# Mutating a minibinder against an OmpR family regulator

The target was a DNA-binding response regulator of the OmpR family from Comamonas sp. BIGb0124, possibly represented here by one domain. Its site was a largely helical surface where exposed hydrophobic side chains lay among charged ones.

Target sequence: MRIAAIDQDNQTLITVKNALEAGGHTCHPYTDGMDFIRDLRYETFDLLVIDWHAASGKDLIKWVRNGPTPSIPILLLAHPREEEDALGSLACSGVDDFMRLPVRAGELAARVQALLRRTYMSPAAVYTWGDYVFKPKLHAVSINGERVHLTQKEFELALLFFRNMGRLMSRKYLMESVWTLTHPPEVELLSRSLDTHVSRIRCVLNLRPSNGYRLVAVYGQGYRLESLADEMQAA

Starting binder, 80 residues: SHEYPGLLHYLKFGHFMLKKRIAAAKSPEQLLALYRRFKAMEKEVEESAKLLPPKELAAMEAHEKIIFADIRAALKKAAQ

A model of the two together, with the target as the first chain:
Amino acid sequence: MRIAAIDQDNQTLITVKNALEAGGHTCHPYTDGMDFIRDLRYETFDLLVIDWHAASGKDLIKWVRNGPTPSIPILLLAHPREEEDALGSLACSGVDDFMRLPVRAGELAARVQALLRRTYMSPAAVYTWGDYVFKPKLHAVSINGERVHLTQKEFELALLFFRNMGRLMSRKYLMESVWTLTHPPEVELLSRSLDTHVSRIRCVLNLRPSNGYRLVAVYGQGYRLESLADEMQAA
Amino acid sequence: SHEYPGLLHYLKFGHFMLKKRIAAAKSPEQLLALYRRFKAMEKEVEESAKLLPPKELAAMEAHEKIIFADIRAALKKAAQ
Repeated sequence: MRIAAIDQDNQTLITVKNALEAGGHTCHPYTDGMDFIRDLRYETFDLLVIDWHAASGKDLIKWVRNGPTPSIPILLLAHPREEEDALGSLACSGVDDFMRLPVRAGELAARVQALLRRTYMSPAAVYTWGDYVFKPKLHAVSINGERVHLTQKEFELALLFFRNMGRLMSRKYLMESVWTLTHPPEVELLSRSLDTHVSRIRCVLNLRPSNGYRLVAVYGQGYRLESLADEMQAA
Repeated sequence: SHEYPGLLHYLKFGHFMLKKRIAAAKSPEQLLALYRRFKAMEKEVEESAKLLPPKELAAMEAHEKIIFADIRAALKKAAQ
């Protein structure tokens, strides 16, 4: 999962980043909320960890909730002396959970995992969208009962699009999720490979309007799979 | 078909935050840093902004003009 952490205190950010990465997530730290706002124009995240005082915390939460991903889970960090103001923010601005500073790594990891589990589709042995059946353990997909040949990366990318139907996923999000790449030179070098894989799965899986789907390139941003029939159920 | 769901929204939020920081700035150095940040934001979206609907593009350009005017006015005041 891609997680953004916003806090003016660099030591808190280091603690948060280490704890979340130990749990298998990618953490993007921001000491200045303006840099985070800049990246939100193009990037997608699965969860936000926001210090109460970071980047005018009330404004940040309000704008995120009025933005294109209003349901993104937010974990608020606050000192005990700030708890009453933070709880007021929970009532008014819709944060999903709150945690007292200083960060304890085990508590942070547990609260983040609970928020992610509550918000996003759980792992399943079989996923079904219309005629498409995905079996993740076998890296197998079939259309109308007929197995389709995909490489392991093509399968992972296709499943990621189906599980995130209608969601714009940035190029960096897709590369980090499927290729597990976090270093900028490798991400940039392999970025053109993403386009080839997307083109391949669009063709092989017939992700076209005539078949009820559209796999859309958003210039300079990323990709989105759309269901024209609004079918998004897992089996 | 193409959609930039976060681009215009977070451009507006960035402009809102820049206006707050310009109003709170206490030195020409702070104002110059904010100007550089504003110009970097403008340049970063230059190509993708061309894909916005004409009404949204005009709204974005109007906000940018206001921010630029606010910075210029603040710099003139600081020079006095």

The binder's first helix lay across the target's Met34, Ile37, Leu60 and Trp63. Around this patch, the binder's Lys20, Arg21, Arg37 and Glu44 formed salt bridges.

All structures and outcomes were computed rather than measured, so every statement about binding is a prediction. Each step mutated the incumbent, the best binder so far, and was compared with it.

## Step 1: Glu3Met/Leu51Lys

Glu3Met/Leu51Lys was predicted to be neutral. Neither position, in helices 1 and 2 respectively, made steady contact with the target before or after mutation, which probably explains the indifference to charge. The starting design remained the incumbent.

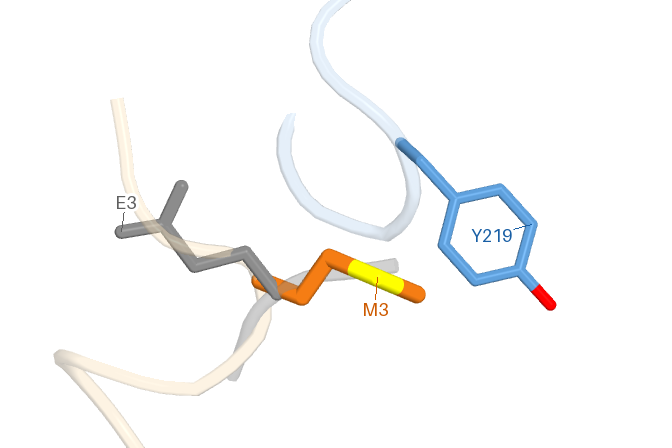
Glu3Met near the target's Tyr219, with the old binder overlaid on the new pose (old side chain gray, new one orange, target residues blue). The close-ups each come from a single predicted structure, whose polar contacts are dashed; the text counts only contacts that most of the models share.

## Step 2: Glu3Arg/Leu11Tyr

Glu3Arg/Leu11Tyr was predicted to be tolerated, without gain. Both positions acquired contacts: Arg3 rested against the target's Arg224, and Tyr11 grazed its Arg41. The binder's Ser48 also reached the target's Tyr42. Repulsion between the adjacent arginines may have offset the added packing, and the pair was not kept.

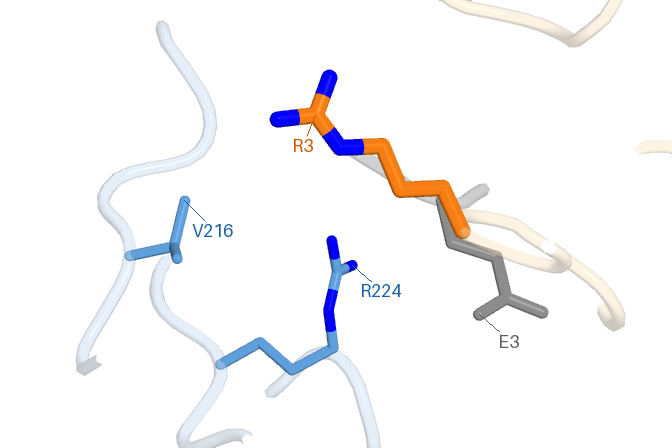
Glu3Arg with the target's Val216 and Arg224.

## Step 3: Ser1Asn/Phe13Gly

Ser1Asn/Phe13Gly came out behind in the prediction and could not be placed reliably on the target. Terminal Ser1 had made no steady contact, whereas Phe13 had nestled against the target's Ile37, Leu60 and Trp63. Glycine removes that hydrophobic ring and tends to loosen helices, making it the likelier cause.

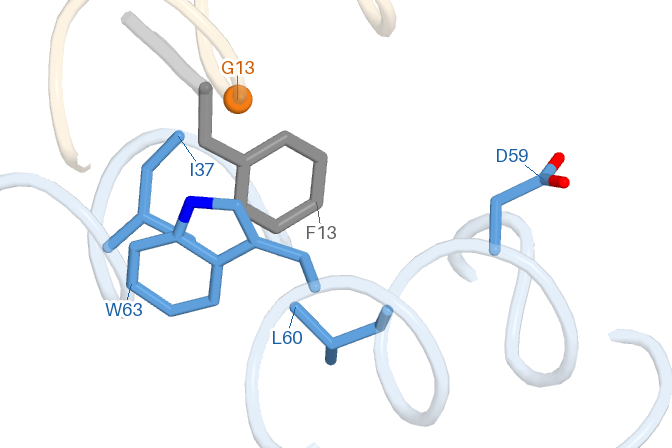
Phe13Gly with the target's Ile37, Asp59, Leu60 and Trp63.

## Step 4: Met17Leu/Glu44Phe

Met17Leu/Glu44Phe was predicted to be strongly deleterious, leaving the binding mode uncertain. Met17, in helix 1, had touched the target's Met34 and Ser56. Glu44, in helix 2, had lain against the target's Arg38 and formed a salt bridge with its Arg41. Phenylalanine cannot supply that charge, although branched leucine may also have fitted less well than flexible methionine.

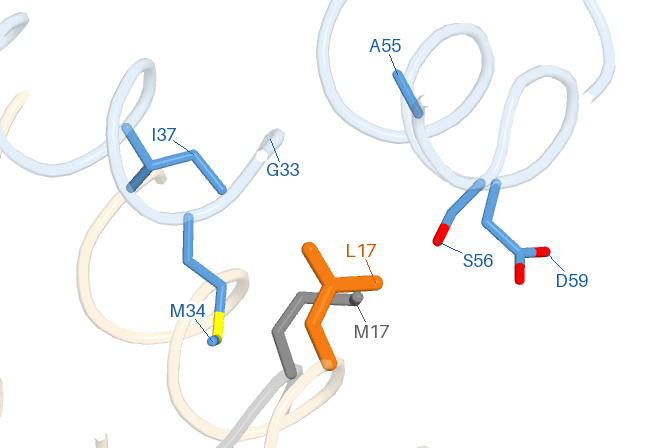
Met17Leu with target residues including Met34, Ile37 and Ser56.

## Step 5: His9Phe/Ile66Thr

His9Phe/Ile66Thr was predicted to be beneficial and became the incumbent. His9 had contacted the target's Trp63, Gly67 and Pro68, and hydrogen-bonded to the Trp63 backbone. Phe9 lost the bond but kept the packing and extended it to the target's Ile37. Position 66, in helix 3, stayed clear of the target. Added hydrophobic contact may have helped, but neither mutation could be credited alone.

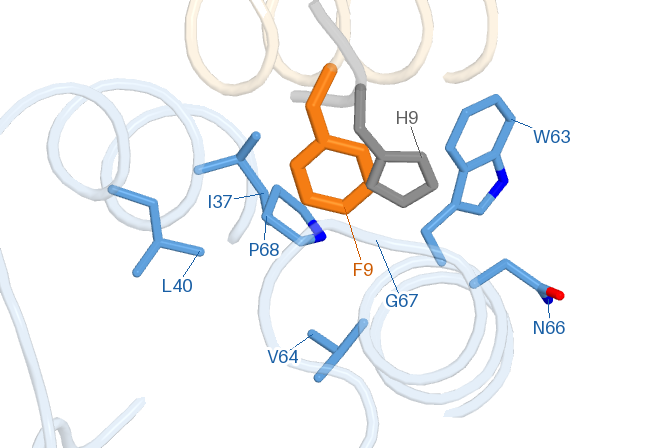
His9Phe with target residues including Ile37, Trp63, Gly67 and Pro68.

## Step 6: Phe9Leu/Phe13Thr

Phe9Leu/Phe13Thr fell far behind in the prediction, with no dependable pose. Both rings, a helical turn apart, had pressed against the target's Ile37 and Trp63, and Phe13 had also reached its Met34 and Leu60. The smaller replacements probably left this patch poorly covered.

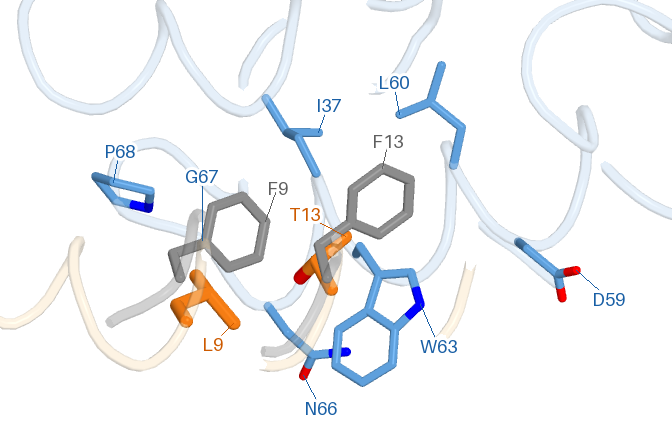
Phe9Leu/Phe13Thr with target residues including Ile37, Leu60, Trp63 and Pro68.

## Step 7: Leu7Arg/Phe16Ile

Leu7Arg/Phe16Ile was predicted to be severely damaging, and its placement was uncertain. Leu7 had only brushed the target's Arg41, where another arginine could be repelled. Further along helix 1, Phe16 had lain against the target's Asp59 and Trp63, and isoleucine may have been a poor substitute for its flat face.

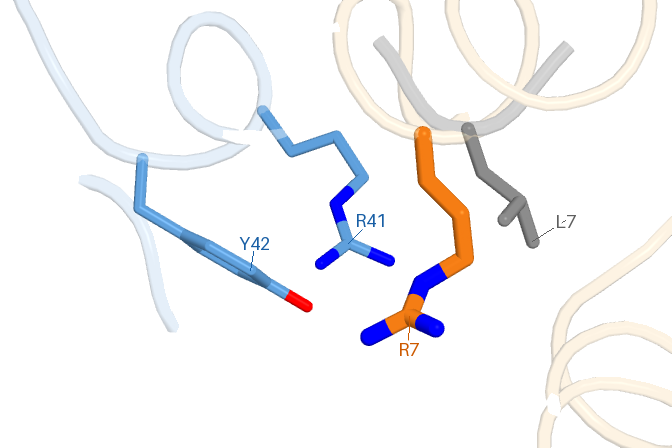
Leu7Arg, overlaid on the earlier pose, with the target's Arg41 and Tyr42.

## Step 8: Phe16Trp/Leu18Arg

For Phe16Trp/Leu18Arg, the prediction was strongly deleterious. No reliable complex emerged. Tryptophan preserved aromatic character but may have been too bulky beside the target's Asp59 and Trp63. Arginine, meanwhile, introduced charge where Leu18 had made hydrophobic contact with the target's Met34.

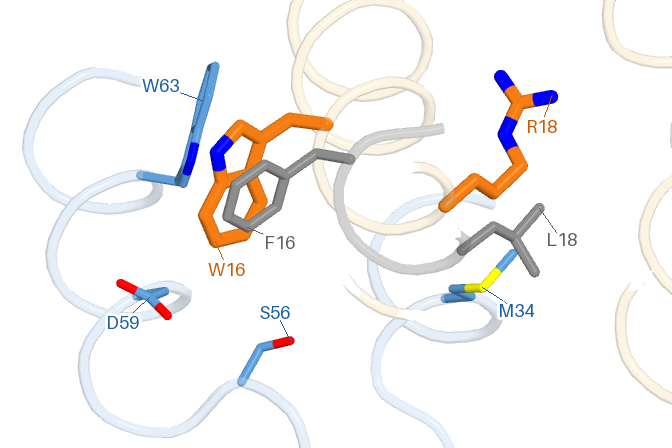
Phe16Trp/Leu18Arg with the target's Met34, Ser56, Asp59 and Trp63.

## Step 9: Phe16Leu/Glu44Lys

Phe16Leu/Glu44Lys came out far behind in the prediction, again without a trustworthy pose. Leucine removed the ring beside the target's Trp63, and lysine reversed the charge facing its Arg38 and Arg41. Either change could have been responsible.

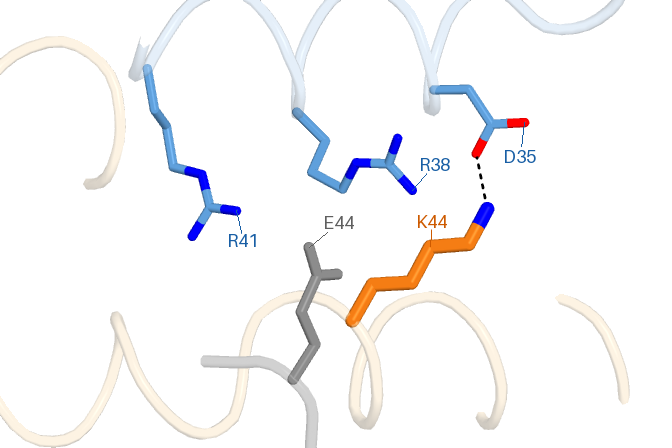
Glu44Lys with the target's Asp35, Arg38 and Arg41.

## Step 10: Phe9Glu/Glu44Gln

Phe9Glu/Glu44Gln was predicted to be highly damaging and yielded no convincing binding mode. Glutamate put a charge where Phe9 had covered the target's Ile37, Trp63, Gly67 and Pro68. Glutamine preserved the shape of Glu44 but lacked the charge needed for its salt bridge to the target's Arg41.

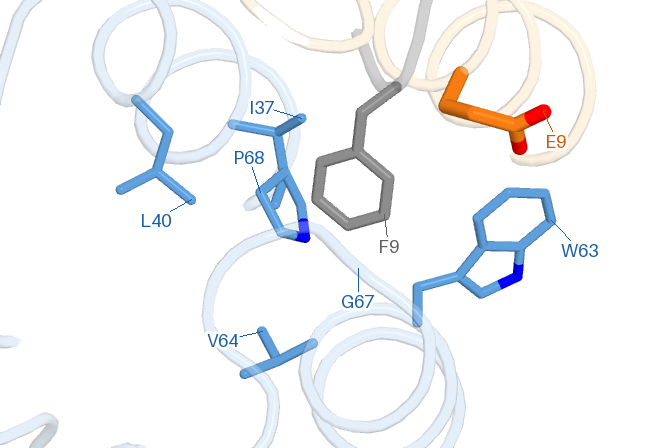
Phe9Glu, overlaid on the earlier pose, with target residues including Ile37, Trp63 and Pro68.

## Step 11: Phe9His/Leu32Gln

Phe9His/Leu32Gln was predicted to be strongly advantageous and became the incumbent, retaining Thr66. His9 kept the contacts of Phe9, including the target's Ile37, and restored the hydrogen bond to the Trp63 backbone. Elsewhere, Leu7 settled against the target's Arg41, Ser48 hydrogen-bonded to that same arginine, and Phe13 reached the target's Gly33.

The binder's position 32, in helix 2, made no steady target contact as either residue. Glutamine may have acted indirectly through the binder's fold, but its contribution was not separated from that of histidine.

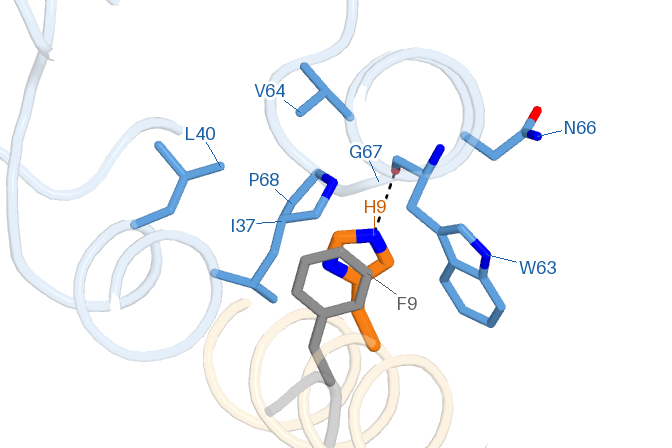
Phe9His with target residues including Ile37, Trp63, Gly67 and Pro68.

## Step 12: His9Phe/Leu18Phe

His9Phe/Leu18Phe came out far behind the new incumbent in the prediction. Phe9 lost the hydrogen bond and touched only the target's Trp63. Phe18 still met the target's Met34, which gained contact with the binder's Arg21 but lost it with the binder's Arg37. The recently gained packing of Leu7 and Phe13 also disappeared. Because Phe9 had fitted well in step 5, the bulkier Phe18 may have shifted the interface.

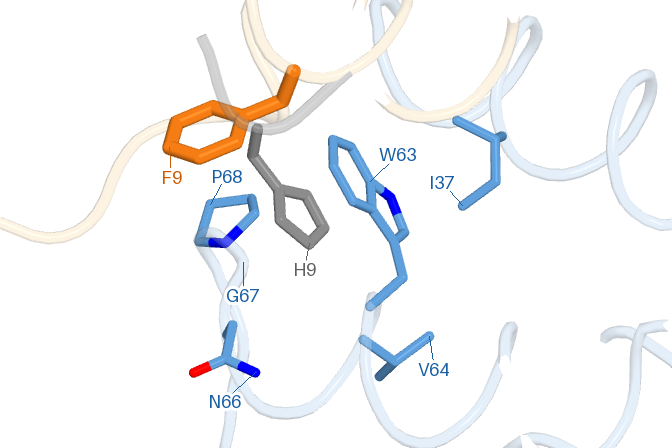
His9Phe with target residues including Ile37, Trp63, Gly67 and Pro68.

## Step 13: Tyr10Asn/Glu44Arg

Tyr10Asn/Glu44Arg was predicted to be strongly deleterious, with no reliable placement. Tyr10, in helix 1, had rested against the target's Ile37 and Arg38, a span that asparagine was probably too short to cover. Arg44 replaced the salt-bridge partner of the target's Arg41 with a like charge.

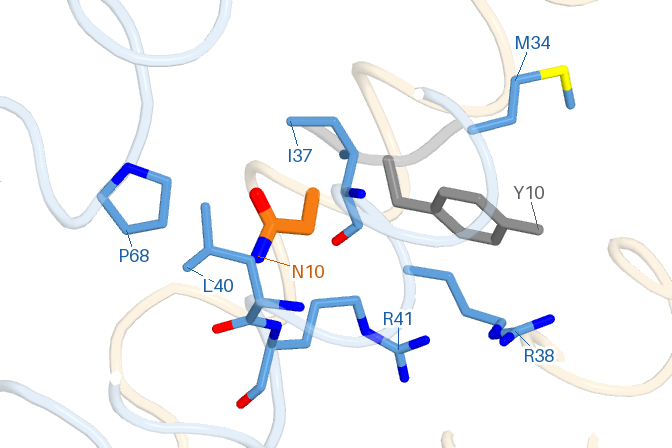
Tyr10Asn, overlaid on the earlier pose, with target residues including Ile37, Arg38 and Arg41.

## Step 14: His9Met/Glu44Arg

The prediction put His9Met/Glu44Arg far behind and left its pose unresolved. Methionine lacked both the ring and the hydrogen-bond donor that His9 had offered the target's Trp63. However, the charge reversal shared with step 13 might alone have explained the loss.

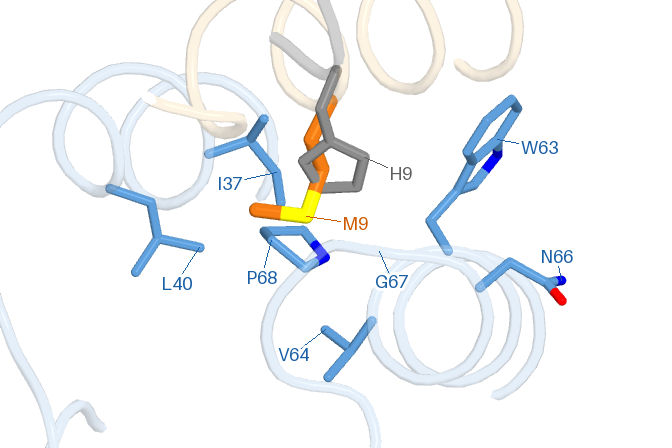
His9Met with target residues including Ile37, Trp63, Gly67 and Pro68.

## Step 15: Ser1Ala/Arg21Lys

Ser1Ala/Arg21Lys was predicted to be highly damaging. Ala1 lost the faint contacts of Ser1 with the target's Arg224, Glu226 and Glu231, while Lys21 preserved the salt bridge to its Asp32. These small contact changes did not explain so large a decline.

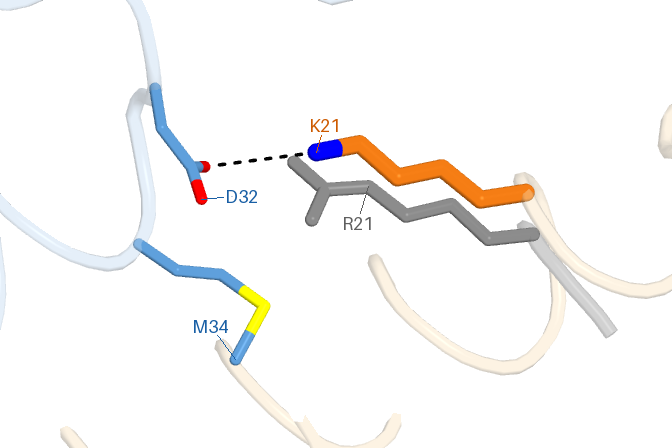
Arg21Lys with the target's Asp32 and Met34.

## Step 16: Leu7Asn/Phe13Thr

Leu7Asn/Phe13Thr came out far behind in the prediction, lacking a dependable pose. Leu7 had leaned on the target's Arg41, and Phe13 on its Gly33, Met34, Ile37, Leu60 and Trp63. Small polar replacements probably sacrificed this nonpolar packing, and the incumbent stood.

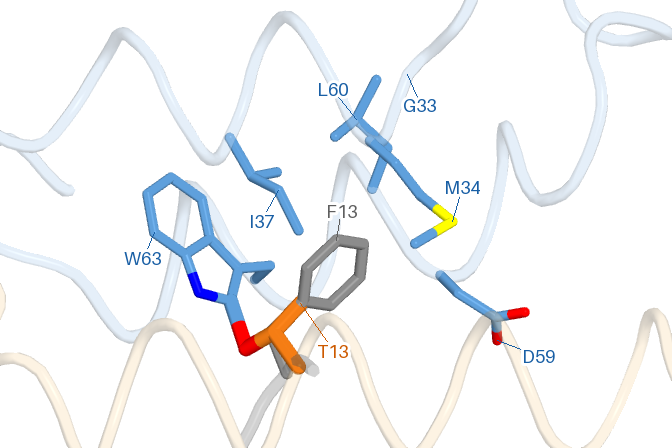
Phe13Thr with target residues including Met34, Ile37, Leu60 and Trp63.

## The final design

The best design, from step 11, had a confidently modelled interface and came out far ahead of the start in the prediction.

Final sequence: SHEYPGLLHYLKFGHFMLKKRIAAAKSPEQLQALYRRFKAMEKEVEESAKLLPPKELAAMEAHEKTIFADIRAALKKAAQ

With His9 restored, it differed from the start only by Leu32Gln/Ile66Thr. Neither position contacted the target, so the net gain was presumably indirect. In the final model, the binder's His2 also hydrogen-bonded to the backbone of the target's Gly166, and Glu3 formed a salt bridge with the target's Arg224.

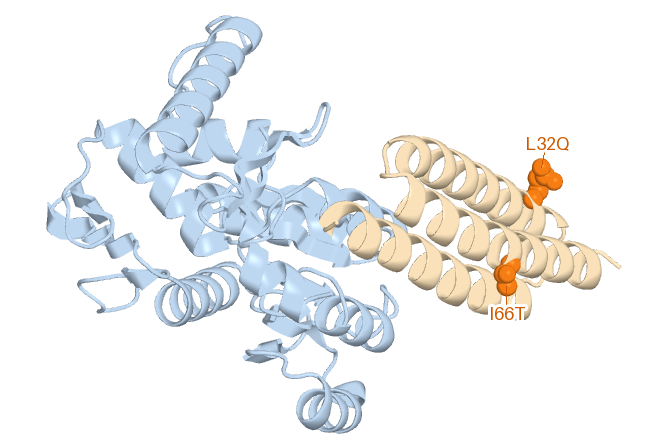
The final complex, with the target pale blue, the binder pale orange and the side chains changed from the start as orange spheres.

## What the target wants from a binder

The predictions favored a helix presenting rings to the target's hydrophobic patch: Phe13 at its center, Phe16 beside the target's Trp63, and Tyr10 over its Ile37. Position 9 accommodated histidine or phenylalanine, with histidine adding a backbone hydrogen bond. The best design also retained nonpolar Met17 and Leu18 against the target's Met34, and Leu7 against its Arg41.

Around this core, the predictions favored complementary charges: Glu44 facing the target's Arg41, Lys20 facing its Asp59, and Arg21 and Arg37 facing its Asp32, with Arg37 also reaching its Asp35. Away from the interface, they favored the polar combination of Gln32 and Thr66.

Because mutations came in pairs, the cautions for individual positions remain inferences. The predictions argued against shrinking Tyr10 or Phe13, resizing Phe16, enlarging Leu18, dropping the ring at position 9, and neutralizing or reversing the charge of Glu44.